# Side-chain changes in a minibinder against a ribonuclease H-like domain

The target was the ribonuclease H-like domain-containing protein of Favolaschia claudopus.

Target sequence: MNSITRPGLGIMTHAPSKLLQPFTRFQSPKARLQPGSHLEIYVDGSAGHAGGNVGAAARATIPDGTTIIMKEYLGKVGKFSSQDGEIFGAILALRILKATEALRFTHATIFTDSKWTIHRLLNDKARNGELVRRFDDEARRLKLTHLRGLRLQWVPAHKGVLGNELVDLDAKAAALGESSIVWLRRRFE

Starting binder: NIYIDDDNIDDVDAINIFRIPDDTLLRLYVRDDRLIGFSSDDDDSDPEELRRLAERYFRRFFDR

Here is the predicted structure of the unmutated complex.
């Protein structure tokens, strides 16, 4: 019995000993990773307007310039919330990682503008969220021998983060009823 | 079990996830690229061993 319940999402916490200073302050740029070894995946959920429908999307561009877009229509608001869309977006990101396993990425970052999603995915053993369990199960089953780390990173919405702005449009399209997997090849100049 | 160095879980802006032996997920809680907490799917894990693992895996994520 080592859990402490905290405000917010009902996450149970255990107050640990003081952590060591964990690292140097160089860390914000991803330039320390090998070029082409890190996949960046943007995710979003949308509830739509008037009578609302919920959709989810994930989007990533791989080194050859191809963009992979996964969209999933979830259902009506009421049965699903916009937060469910956000979590399912993270699930779609795991599926993009699986779909690109032949490219042997060593690292991946999933970008979300949902702080709620970050907090929900911390550790949900005491809360029986179906989509959180599915994320955990799919992450655990993601047995890519080359993948050494996965990061879920918050980014601000509507602040010029291009991948986040593009996936926002994808999630809105998913909320209109579109479920699809698309591989868009970029034209080279 | 979640172990947080600071008292504010709302300060987390990223989670690093590592699969460690026996298909256990180790989660590292991050604020401004600083490790501030961790958790494991295994409730029986020694917190001090988990903390050392968390620090090692966090450093590894940035070093390749």
């Amino acid at each position: 019995m080592n859990s402490i319940t905290r405000p917010g999402l009902g996450i149970m916490t255990h107050a640990p000993s003081k952590l060591l200073q964990p690292f140097t302050r160089f860390q914000s740029p991803k330039a320390r990773l090998q070029p082409g070894s890190h996949l960046e995946i943007y995710v979003d959920g949308s509830a739509g307007h008037a009578g609302g429908n919920v959709g989810a999307a994930a989007r990533a561009t791989i080194p050859d310039g191809t963009t992979i877009i996964m969209k999933e229509y979830l259902g009506k608001v009421g049965k699903f919330s916009s937060q469910d869309g956000e979590i399912f977006g993270a699930i779609l990101a795991l599926r993009i990682l699986k779909a690109t396993e032949a490219l042997r990425f060593t690292h991946a970052t999933i970008f979300t503008d949902s702080k709620w999603t970050i907090h929900r995915l911390l550790n949900d053993k005491a809360r029986n969220g179906e989509l959180v369990r599915r994320f955990d199960d799919e992450a655990r089953r993601l047995k890519l021998t080359h993948l050494r780390g996965l990061r879920l990173q918050w980014v601000p919405a509507h602040k010029g983060v291009l991948g986040n702005e593009l996936v926002d449009l994808d999630a809105k399209a998913a909320a209109l009823g579109e479920s699809s997997i698309v591989w868009l090849r970029r034209r080279f100049e | 079990n979640i172990y947080i160095d600071d008292d504010n879980i709302d300060d987390v802006d990223a989670i690093n996830i590592f699969r460690i032996p026996d298909d256990t997920l180790l989660r590292l809680y991050v604020r401004d690229d600083r490790l501030i907490g961790f958790s494991s799917d295994d409730d029986d894990s020694d917190p001090e061993e988990l903390r050392r693992l968390a620090e090692r895996y966090f450093r590894r994520f940035f070093d390749r």

All structures and effects on binding described here came from computational prediction rather than experiment.

## Aspartate 7 to serine, isoleucine 9 to threonine, glutamate 55 to lysine

In the starting binder, the first parent, Asp7 grazed the target's Arg6, Ile9 rested against its Leu122, and Glu55 made no lasting contact. Together, the changes produced looser predicted binding and were discarded. Thr9 kept Leu122 and added a backbone hydrogen bond to the target's His119, but the binder shifted and lost contact with the target's Phe23. No single change could be blamed.

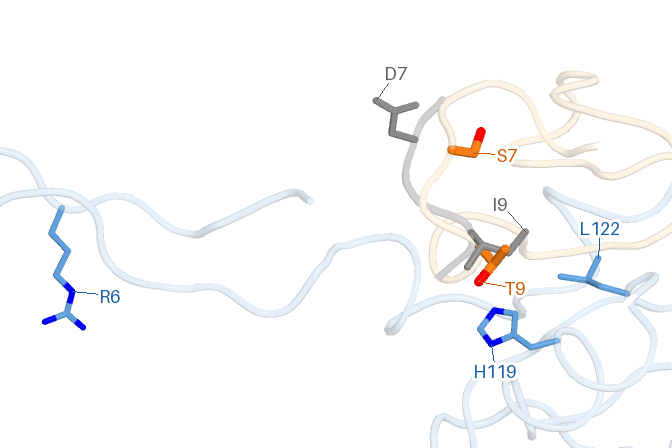
Isoleucine 9 to threonine and aspartate 7 to serine near target Arg6, His119 and Leu122, with old side chains gray, new ones orange and target residues blue. Only one of the repeated predictions is pictured each time, with dashes for its possible hydrogen bonds; a bond that most other predictions lack is treated as absent in the text.

## Isoleucine 17 to phenylalanine

Ile17, on the binder's second strand, lay against the target's Phe135 and Leu150 and paired with the Leu150 backbone. The change neither helped nor hurt predicted binding, so the parent stayed. Phenylalanine made the same contacts, suggesting that this hydrophobic patch had room for a ring.

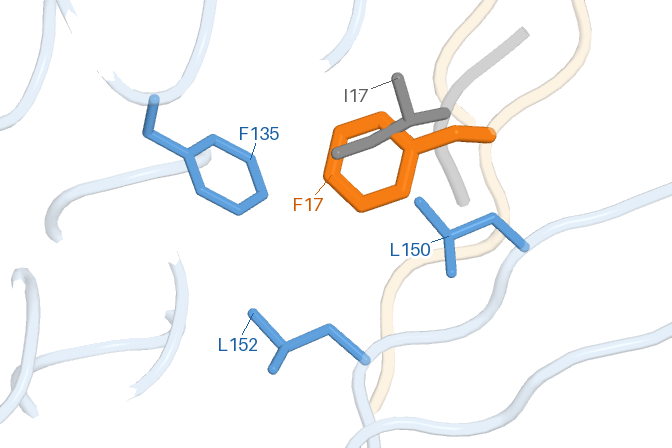
Isoleucine 17 to phenylalanine beside target Phe135, Leu150 and Leu152.

## Arginine 27 to lysine

On the third strand, the binder's Arg27 formed a salt bridge with the target's Asp136. Swapping in lysine left a far stronger predicted binder, which became the parent. Lys27 kept the bridge and added a hydrogen bond to the backbone of the target's Leu121. Its compact charged tip probably fitted between these partners better than arginine's broad guanidinium group.

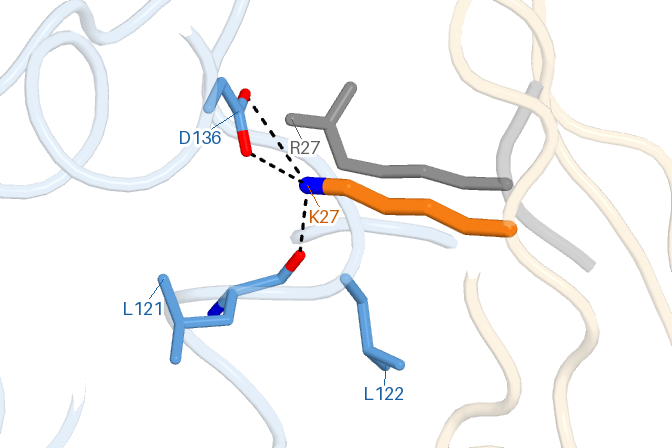
Arginine 27 to lysine among target Leu121, Leu122 and Asp136.

## Glutamate 55 to asparagine

In the new parent, Glu55 on the second helix touched the target's Phe23 and Thr24, hydrogen bonding to the latter's backbone. The change left predicted binding essentially unchanged and was not kept. Asn55 only brushed Phe23, so the lost contacts apparently contributed little.

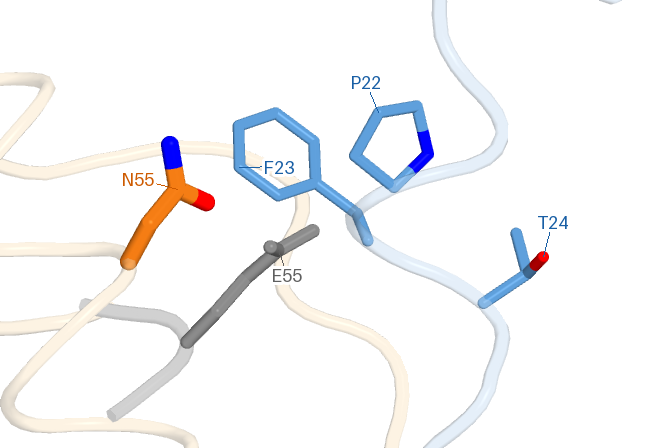
Glutamate 55 to asparagine near target Pro22, Phe23 and Thr24.

## Lysine 27 to valine, aspartate 33 to serine, glutamate 55 to arginine

The binder's Lys27 linked the target's Leu121 and Asp136, Asp33 formed a salt bridge with its Arg151, and Glu55 met its Phe23 and Thr24. Relative to the parent, the variant gave far looser predicted binding and was dropped. It could not be placed reliably on the target. Removing two salt bridges was a plausible cause, although the changes were not separated.

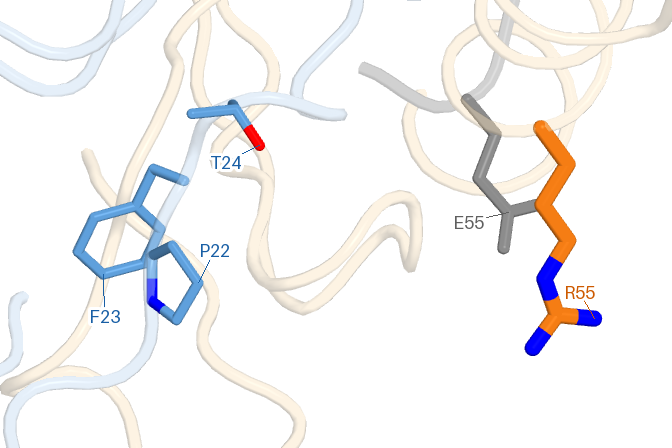
Glutamate 55 to arginine near target Pro22, Phe23 and Thr24.

## Arginine 19 to glutamine, lysine 27 to histidine, phenylalanine 61 to asparagine

The binder's Arg19 contacted the target's Arg140 and Lys143, Lys27 held its two partners, and Phe61 covered the target's His107, Gly149 and Arg151. This combination hurt predicted binding and was set aside. In a shifted pose, Gln19 and His27 scarcely reached the target, and Asn61 retained only His107. Any of these losses might have contributed.

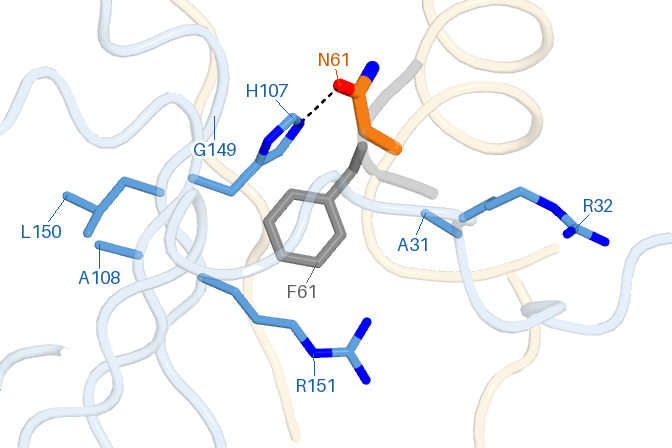
Phenylalanine 61 to asparagine, with target residues including His107, Gly149 and Arg151.

## Aspartate 23 to glutamate

Asp23, on the binder's third strand, lay against the target's Arg140 and made a backbone hydrogen bond with it. Introducing glutamate left a weaker predicted binder, and the parent stood. Glu23 gained a salt bridge with the target's Lys143, but the binder moved and lost contacts with the target's Ser17 and Leu19. The longer side chain may have won its bridge at the expense of the wider fit.

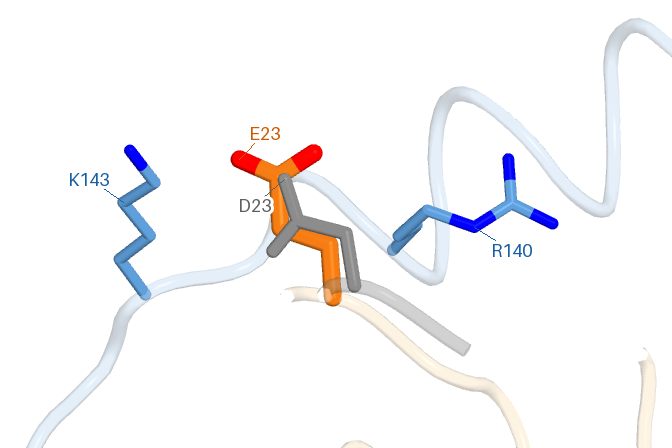
Aspartate 23 to glutamate beside target Arg140 and Lys143.

## Lysine 27 to leucine

This step altered only the binder's Lys27, the link between the target's Asp136 and Leu121 backbone. The change greatly weakened predicted binding and was rejected. Leu27 found no stable partner, the pose moved, and the binder's Ile15 lost contact with Leu121. Leucine offered neither a charge nor a side-chain hydrogen bond donor, and this site appeared to reward both.

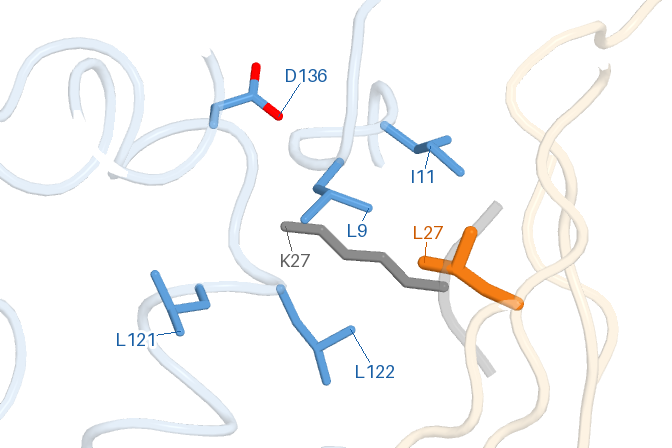
Lysine 27 to leucine, with target residues including Leu121, Leu122 and Asp136.

## Asparagine 16 to tyrosine, leucine 28 to valine, arginine 64 to aspartate

The binder's Asn16, on the second strand, touched the target's Arg151, Leu28 had no persistent contact, and the terminal Arg64 met the target's Arg32. Compared with the parent, the variant showed tighter predicted binding and replaced it. Tyr16 both lay against Arg151 and hydrogen bonded to it, Val28 remained out of contact, and Asp64 grazed the target's Arg148. An aromatic ring beside arginine and an acid near basic residues were both plausible contributors.

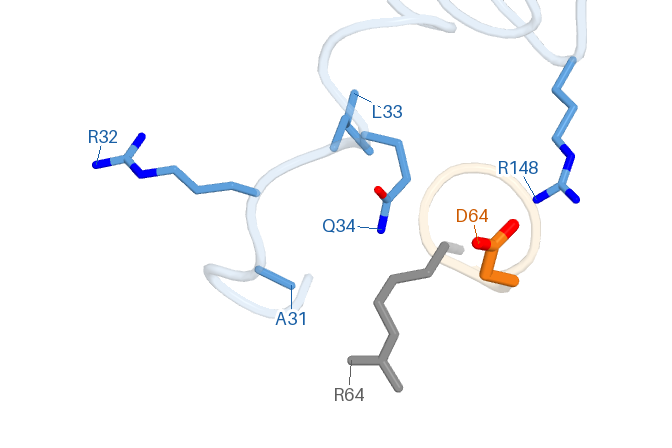
Arginine 64 to aspartate, with target residues including Arg32, Gln34 and Arg148.

## Aspartate 10 to glutamate, tyrosine 16 to methionine, arginine 51 to aspartate

The binder's Asp10 made a backbone hydrogen bond with the target's His119, Tyr16 engaged its Arg151, and Arg51 leaned on its Phe23. These changes harmed predicted binding and were not carried forward. Glu10 traded His119 for a salt bridge with the target's Arg6, Met16 lacked tyrosine's hydrogen bond, and Asp51 hardly reached Phe23. The losses seemingly outweighed the gains.

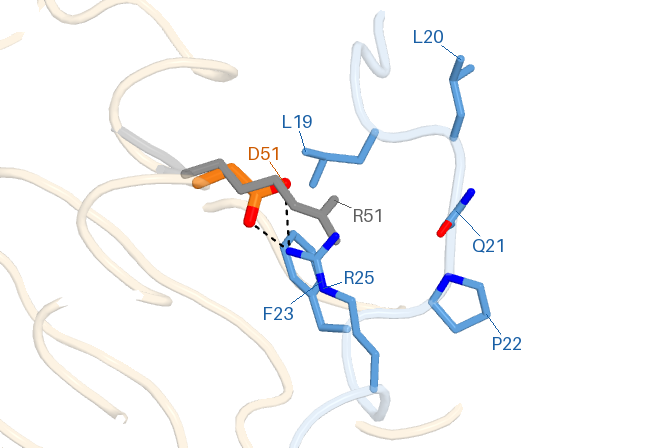
Arginine 51 to aspartate, with target residues including Leu19, Phe23 and Arg25.

## Isoleucine 17 to phenylalanine, proline 21 to glutamate, proline 47 to glutamate

The binder's Ile17 still sat against the target's Phe135 and Leu150, while neither proline had a regular partner. The substitutions left an about equally good predicted binder, so the parent remained. Phe17 again reproduced isoleucine's contacts, and both glutamates stayed clear of the target, which probably explained the indifference.

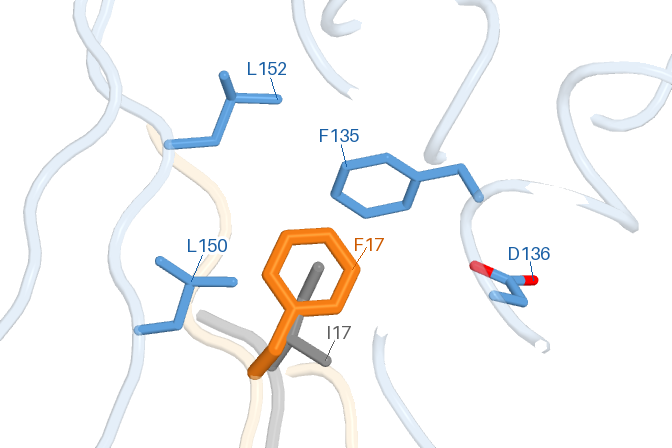
Isoleucine 17 to phenylalanine near target Phe135, Asp136, Leu150 and Leu152.

## Tyrosine 3 to arginine, isoleucine 17 to aspartate, arginine 51 to tyrosine, phenylalanine 58 to tyrosine

The binder's Tyr3 skimmed the target's Ser17, and Ile17 occupied the hydrophobic patch. Arg51 touched the target's Phe23, and Phe58 its Phe26 and Ser28. The four changes sharply weakened predicted binding and were discarded. No trustworthy pose emerged. Placing a charge against Phe135 and Leu150 was the likeliest cause, but it was not tested alone.

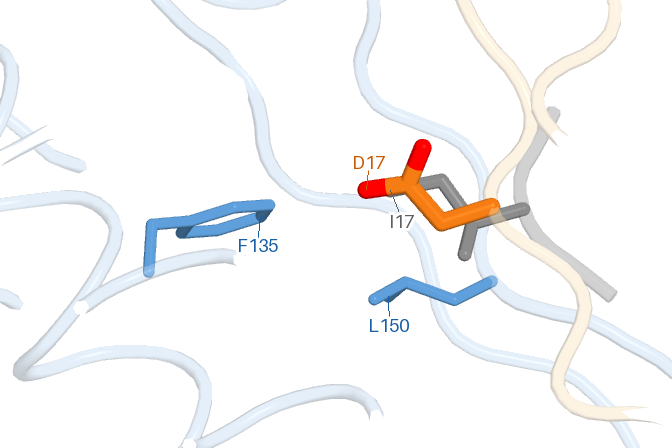
Isoleucine 17 to aspartate beside target Phe135 and Leu150, with the variant laid onto the parent's pose.

## Isoleucine 2 to leucine, isoleucine 17 to phenylalanine, arginine 19 to valine, tyrosine 29 to phenylalanine

The binder's Ile2 touched the target's Asn123, and Ile17 its Phe135 and Leu150. Arg19 hydrogen bonded to the target's Arg140 backbone but lay near the like-charged Lys143, while Tyr29 touched the target's Leu122 and hydrogen bonded to its backbone. The variant produced tighter predicted binding and became the parent.

In a shifted pose, Val19 nestled against Arg140 and Lys143, Phe17 and Phe29 kept their hydrophobic contacts, and Leu2 made only glancing ones. The binder's Asp6 gained a salt bridge with the target's Arg6. Relief of repulsion at position 19 may have helped, though no variant isolated it.

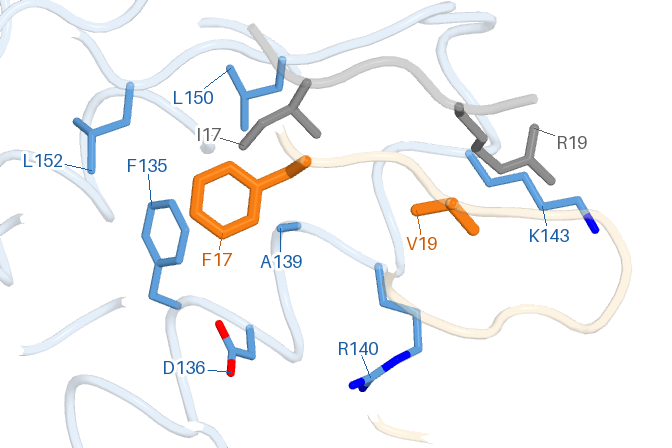
Isoleucine 17 to phenylalanine and arginine 19 to valine, with target residues including Phe135, Arg140, Lys143 and Leu150.

## Isoleucine 15 to tyrosine

Ile15, on the binder's second strand, sat among the target's Ile118, Leu121 and Leu122 and paired with its Leu152 backbone. The change severely hurt predicted binding and was rejected. Tyr15 kept these contacts and added hydrogen bonds to the Leu121 and Leu122 backbones, so its contacts did not explain the result. The bulky, polar-tipped ring may have crowded an aliphatic pocket.

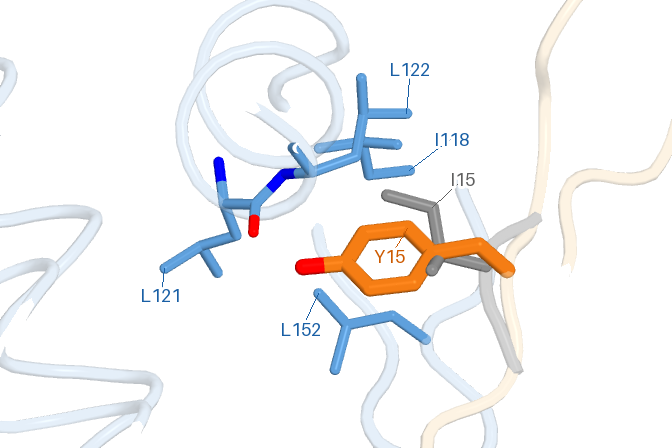
Isoleucine 15 to tyrosine among target Ile118, Leu121, Leu122 and Leu152, with the parent laid onto the new pose.

## Phenylalanine 17 to leucine

The binder's Phe17 lay against the target's Phe135 and Leu150. Swapping in leucine left a weaker predicted binder, which was not retained. Leu17 kept both partners, but the pose shifted and the salt bridge to the target's Arg6 disappeared. Since isoleucine had earlier matched phenylalanine, shape may have mattered more than size.

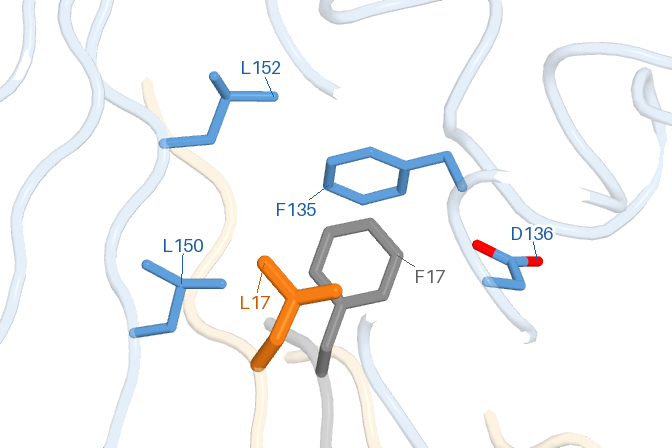
Phenylalanine 17 to leucine near target Phe135, Asp136, Leu150 and Leu152.

## The final design and the target's preferences

The best design carried Leu2, Tyr16, Phe17, Val19, Lys27, Val28, Phe29 and Asp64. Its interface was modelled with confidence, and its predicted binding far exceeded that of the starting binder.

Final binder: NLYIDDDNIDDVDAIYFFVIPDDTLLKVFVRDDRLIGFSSDDDDSDPEELRRLAERYFRRFFDD

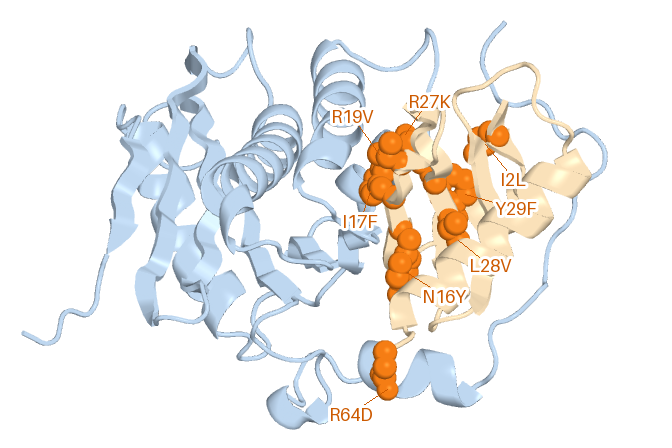
The final complex, with the target pale blue, the binder pale orange and side chains differing from the start as orange spheres.

The predictions favored a binder strand paired with the target's Leu150 to Trp154, presenting isoleucine at position 15 and phenylalanine or isoleucine at 17 to the adjoining hydrophobic surface. The clearest gain came from lysine at 27, joining the target's Asp136 and Leu121 backbone. Aspartate was preferred to glutamate at 23, beside the target's Arg140 and Lys143. Less certainly, because they changed only in groups, the predictions favored tyrosine at 16 against the target's Arg151, valine at 19, and phenylalanine at 29 and 61.

They disfavored removing the charge at 27, tyrosine at 15, and leucine or, probably, aspartate at 17. An added hydrogen bond or salt bridge did not by itself ensure tighter predicted binding.